User: How can a nanobody grip a helical surface where alanines and glycine lie among histidines and charged side chains? The target is a hemerythrin-like domain-containing protein from Pseudoduganella.

Target sequence: MEQQCLPADMVLGEPTLDTAHGKTFAALVNTLALPEDQFMAAYGDVVDGIETDFRYEEQLMESFQCPDAALHRAQHARMLAGLHHAESALMQGDADPAHRALRALVDWLPFHIVTQDRHLLRMVRQGNGAAPVPAY

Starting nanobody: QVQLVESGGGLVQPGGSLRLSCAASGFTFSESGMNWYRQVPGQGLEWVTSISSKGGTKYADSVKGRFTVSRDNPKSTVSLQMNSLKPEDTGVYYCMALLDIDTFEFHWGQGTQVTVSS

Expert: It has to fit shallow nonpolar patches while satisfying the polar groups around them. All structures and binding changes here are computed, not measured. Numbering is sequential, not by an antibody scheme, and each candidate is compared with the incumbent, the best design so far.

User: What do Glu105→Asn and Phe106→Thr do in the binder's CDR3?

Expert: Glu105 has no stable target contact, and Phe106 rests against target Arg78. Predicted affinity increases greatly, making this the incumbent. Both new residues only graze Arg78. Shedding bulk or negative charge may help the loop settle, but neither replacement can be credited alone.

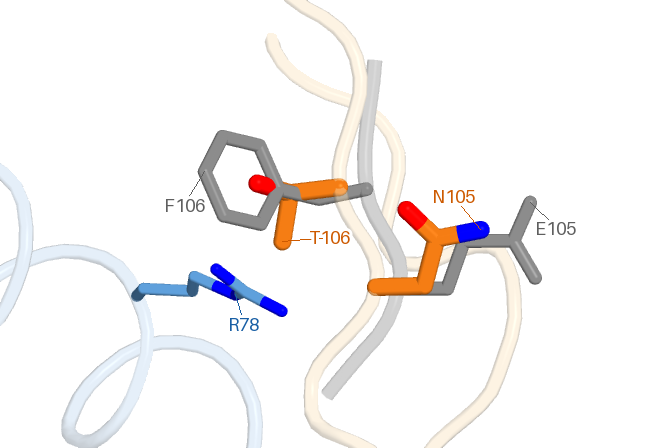
Phe106→Thr and Glu105→Asn near Arg78, with old side chains gray, new ones orange and target residues blue. Each close-up shows one of several predicted models, with close polar atoms joined by dashes; a bond that most other predictions lack is treated as absent in the text.

User: What about Gly33→Ala in CDR1 with Ser52→Arg in CDR2?

Expert: Gly33 brushes target His85, while Ser52 lies against target Ser88 and Ala89. The candidate ranks lower and is dropped. Both new residues contact His85, and Arg52 hydrogen-bonds to target Gln92, but binder Lys54 loses its salt bridge to target Asp94. The added bulk may displace CDR2.

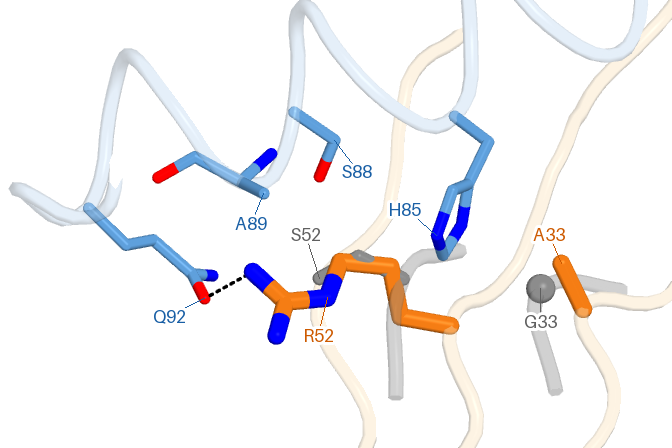
Ser52→Arg and Gly33→Ala with target His85, Ser88, Ala89 and Gln92.

User: And Lys58→Leu in CDR2 with Asp102→His in CDR3?

Expert: Lys58 forms a salt bridge with target Glu87, and Asp102 with target Arg100. The pair is strongly disfavored by the calculation. No reliable binding mode emerges, possibly because two charge pairs disappear at once.

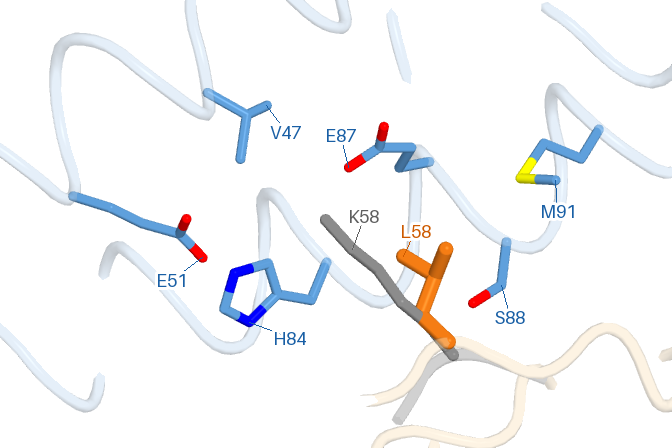
Lys58→Leu with target Glu51, His84 and Glu87.

User: How does Ile101→His fare in CDR3?

Expert: Ile101 nestles against target Pro97, Arg100 and Ala101. Predicted affinity decreases sharply, and the complex cannot be placed with confidence. A polar ring probably suits this largely nonpolar patch poorly.

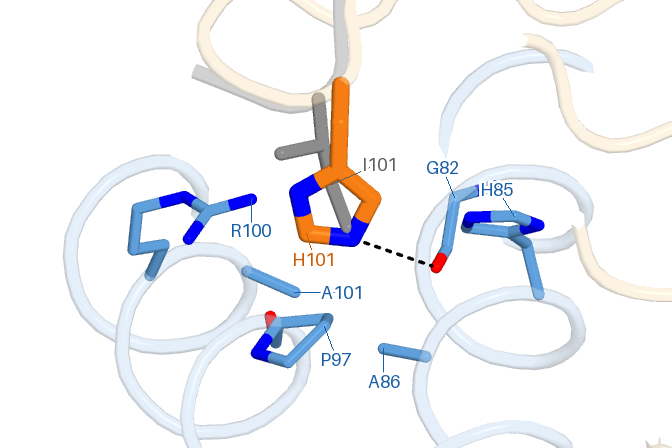
Ile101→His with target Pro97, Arg100 and Ala101.

User: What happens with Thr106→Val?

Expert: Thr106 has only glancing contact with target Arg78. This candidate ranks higher and becomes the incumbent. Valine packs against Arg78, and the binder's framework gains a backbone hydrogen bond to target Arg73. Exchanging a hydroxyl for a methyl keeps the shape and likely suits the arginine's hydrocarbon stem.

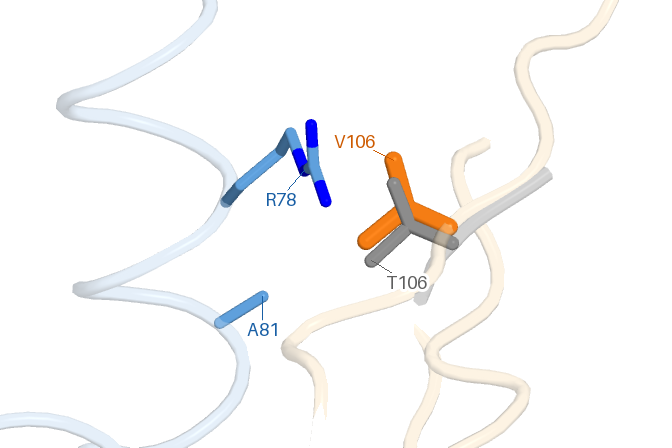
Thr106→Val with target Arg78 and Ala81.

User: And Ser52→Gly?

Expert: In the incumbent, Ser52 just brushes target His85 and Ser88. The replacement is computed to be favorable and is kept. Glycine touches them just as lightly, but binder Gly56 gains a backbone hydrogen bond to Ser88, while the bridge from binder Lys54 to target Asp94 is lost. Extra room or flexibility may let CDR2 sit better.

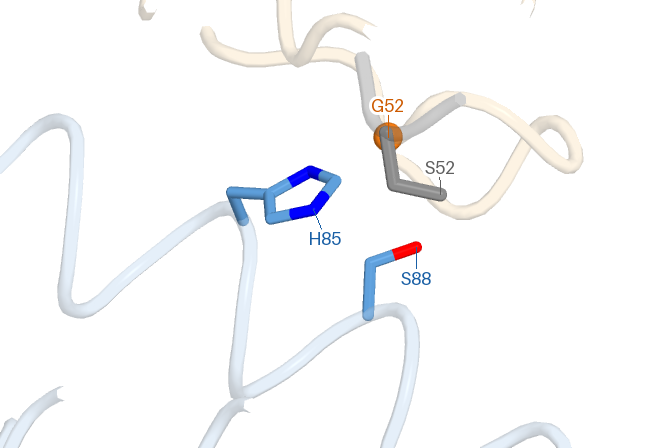
Ser52→Gly with target His85 and Ser88.

User: What of Glu31→Tyr in CDR1 with Met96→Ile in CDR3?

Expert: Glu31 grazes target His85, and Met96 covers target Ala77 and Ala81. The candidate ranks far lower. Tyr31 finds no lasting partner, Ile96 scarcely reaches Ala81, and binder Gly56 loses its hydrogen bond. Branched isoleucine may lack methionine's reach, though the tyrosine could share the blame.

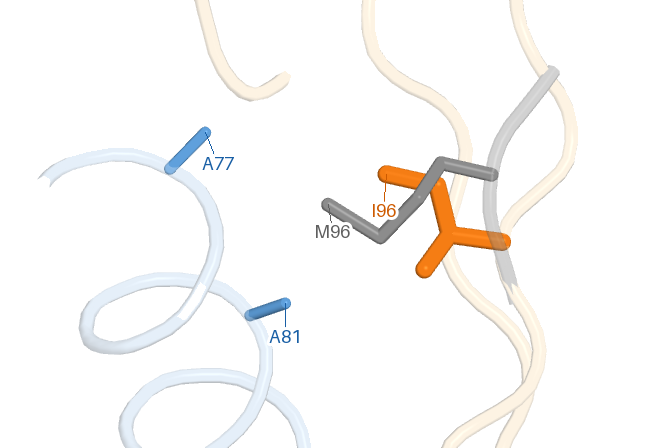
Met96→Ile with target Ala77 and Ala81.

User: How about Asp100→Asn with Phe104→Asp, both in CDR3?

Expert: Asp100 lightly touches target Arg100. Phe104 sits among the target's Arg78, Met79, Gly82, Ala104, Leu105 and Trp108, with a backbone hydrogen bond to Arg78. The combination is computed to be highly unfavorable and yields no dependable structure. Putting a carboxylate in that hydrophobic pocket is the likelier cause, though it is not tested alone.

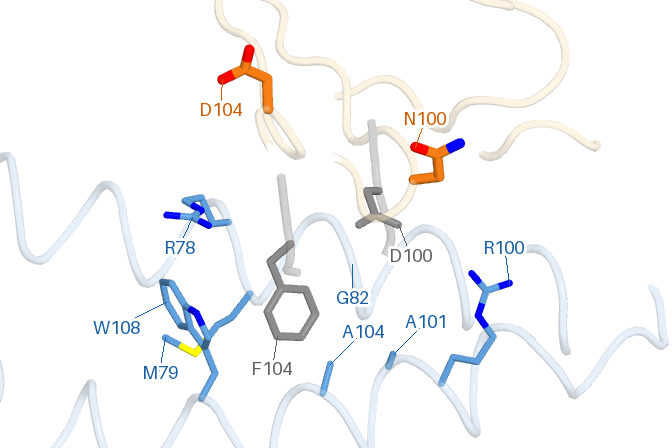
Phe104→Asp and Asp100→Asn, overlaid on the earlier pose, with target Arg78, Met79, Arg100 and Trp108.

User: What does Ile101→Lys do?

Expert: Ile101 now contacts target Gly82 as well as Pro97, Arg100 and Ala101. Predicted affinity decreases steeply, leaving the binder's placement uncertain. As with histidine, polarity seems unwelcome here, and Arg100 may also repel the positive charge.

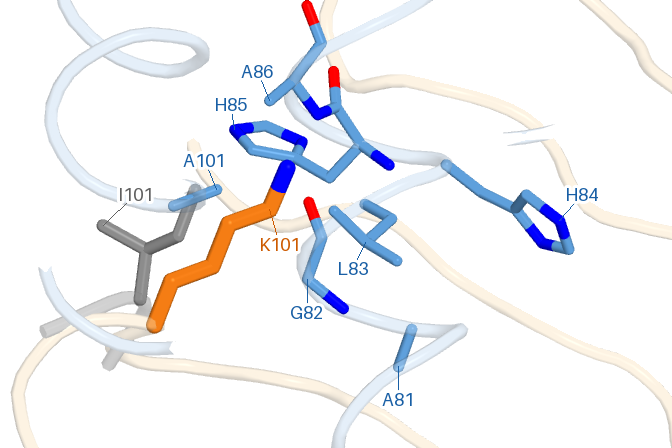
Ile101→Lys, overlaid on the earlier pose, with target Gly82, Ala86 and Ala101.

User: And Asp102→Asn?

Expert: Asp102 pairs with target Arg100. Predicted affinity is essentially unchanged, so the incumbent stays. Asparagine hydrogen-bonds to the same arginine, suggesting that this contact does not need a charge.

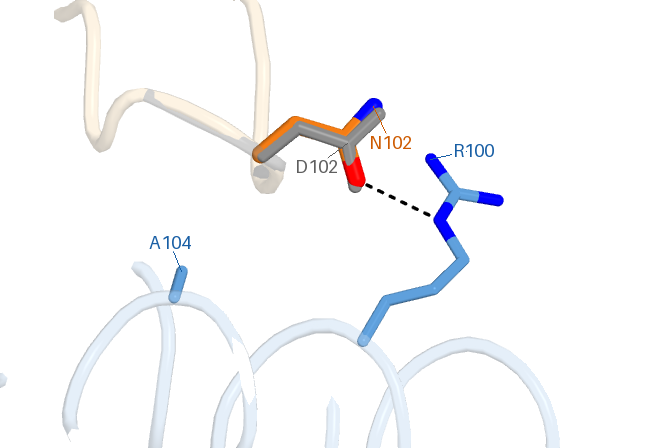
Asp102→Asn with target Arg100 and Ala104.

User: What about Lys58→Asn?

Expert: In the incumbent, Lys58 bridges target Glu51 and Glu87. The calculation strongly disfavors the replacement. Asparagine manages a hydrogen bond to Glu87, but both salt bridges vanish. This acidic pair appears to need a long, positive partner.

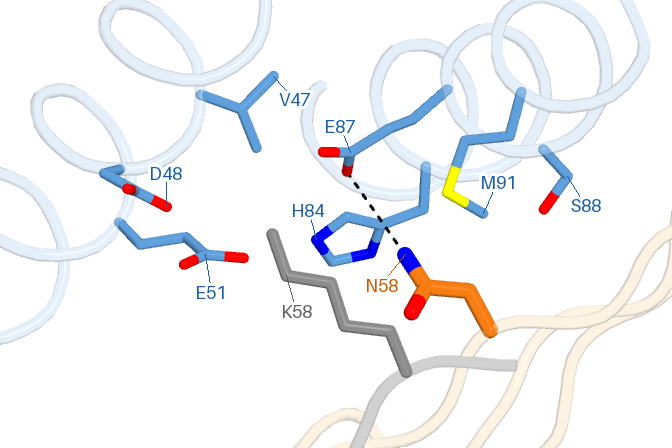
Lys58→Asn with target Glu51, His84 and Glu87.

User: And Lys58→Arg together with Phe104→Tyr?

Expert: Lys58 holds those two glutamates, and Phe104 fills the pocket by target Met79 and Leu105. The candidate ranks lower. Arginine keeps both bridges and adds one to target Asp48, while tyrosine keeps the packing and hydrogen-bonds to the target's Ala101 backbone. These contacts do not explain the decline, and either replacement could be responsible.

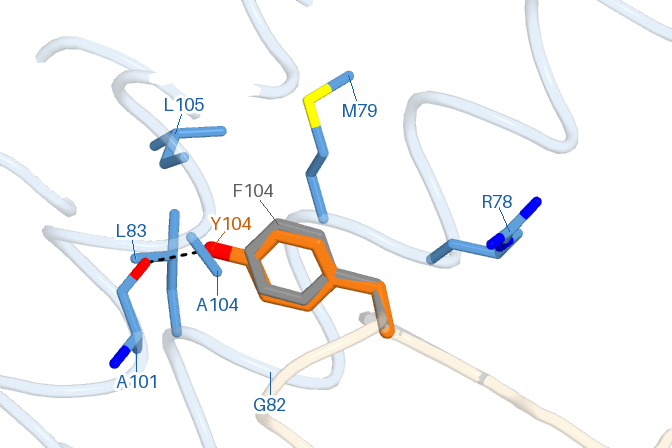
Phe104→Tyr with target Arg78, Met79, Ala101 and Leu105.

User: How does Lys54→Arg fare in CDR2?

Expert: Lys54 leans on target Gln92. The candidate ranks about level with the incumbent and is not adopted. Arginine adds a backbone hydrogen bond to Gln92 and a salt bridge to target Asp94, but water may compete for such contacts at the interface's edge.

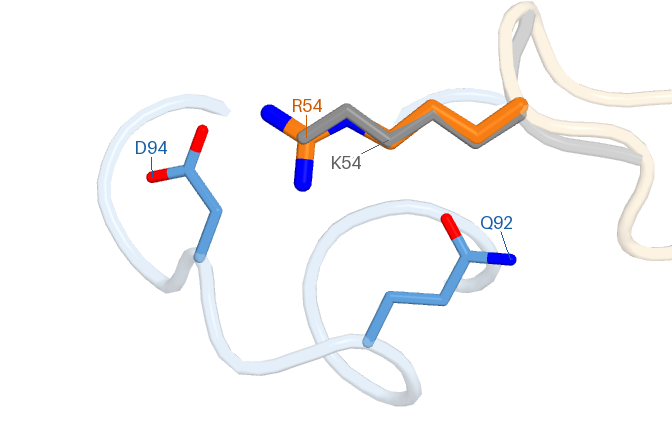
Lys54→Arg with target Gln92 and Asp94.

User: What about Gly56→Ser in CDR2 with Val106→Phe?

Expert: The Gly56 backbone hydrogen-bonds to target Ser88, and Val106 rests on target Arg78. Predicted affinity decreases greatly, with no trustworthy arrangement of the complex. Serine may strain the turn, or the ring may crowd CDR3. The latter would fit the earlier gain when Phe106 was replaced, but both comparisons involve paired changes.

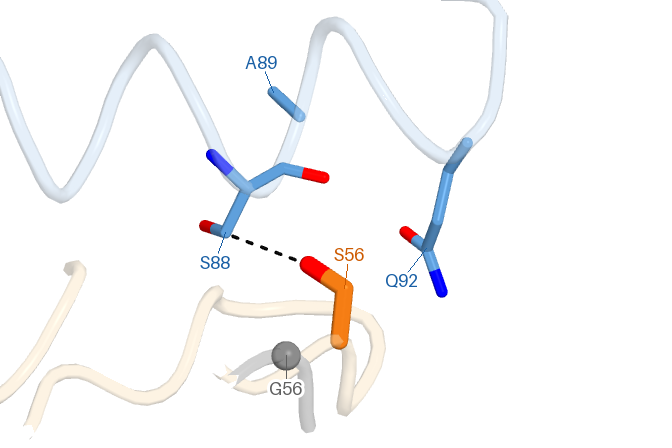
Gly56→Ser with target Ser88, Ala89 and Gln92.

User: And Gly33→Tyr?

Expert: Gly33 makes a backbone hydrogen bond to target His85. The replacement is computed to be very unfavorable. Tyrosine contacts target His84 and His85 and hydrogen-bonds to the His84 backbone, but the bonds from binder positions 33 and 56 are lost. The ring probably wedges the surfaces apart, consistent with the lower rank of the alanine-containing candidate.

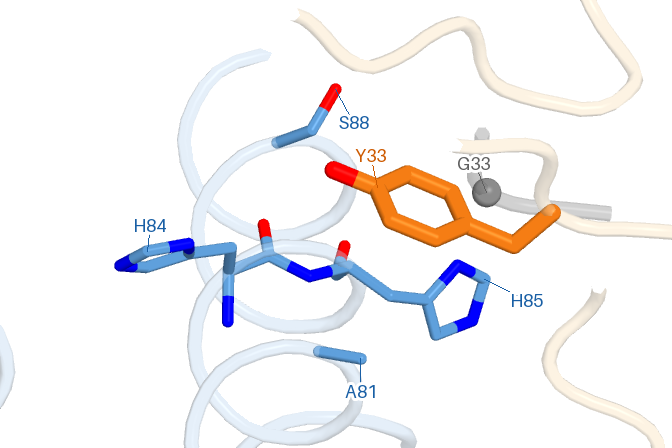
Gly33→Tyr with target His84, His85 and Ser88.

User: Which design ranks best overall?

Expert: The one carrying Ser52→Gly, Glu105→Asn and Phe106→Val. Its predicted affinity is far above that of the starting nanobody, and its interface is modelled with confidence.

Final sequence: QVQLVESGGGLVQPGGSLRLSCAASGFTFSESGMNWYRQVPGQGLEWVTSIGSKGGTKYADSVKGRFTVSRDNPKSTVSLQMNSLKPEDTGVYYCMALLDIDTFNVHWGQGTQVTVSS

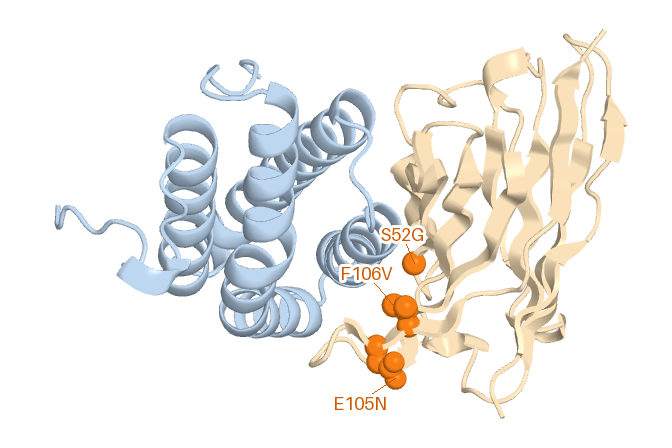
The final complex, with the target pale blue, the binder pale orange and the changed side chains as orange spheres.

User: What does this target want from a binder?

Expert: The predictions favor a nonpolar CDR3 core: Phe104 in the pocket by target Met79 and Leu105, Ile101 against target Pro97 and Ala101, and compact Val106 on target Arg78. Binder Met96 and Leu98 cover the helix around target Ala81. They also favor Lys58 between target Glu51 and Glu87, and glycine at binder positions 33 and 52, and perhaps 56, near target His85 and Ser88. Binder position 102 accepts aspartate or asparagine, and 54 lysine or arginine.

The calculation disfavors polar side chains at binder position 101, loss of the positive charge at 58 and bulk at 33. Paired replacements also caution against charge at 104 and a ring at 106. Extra contacts alone do not ensure a higher predicted affinity.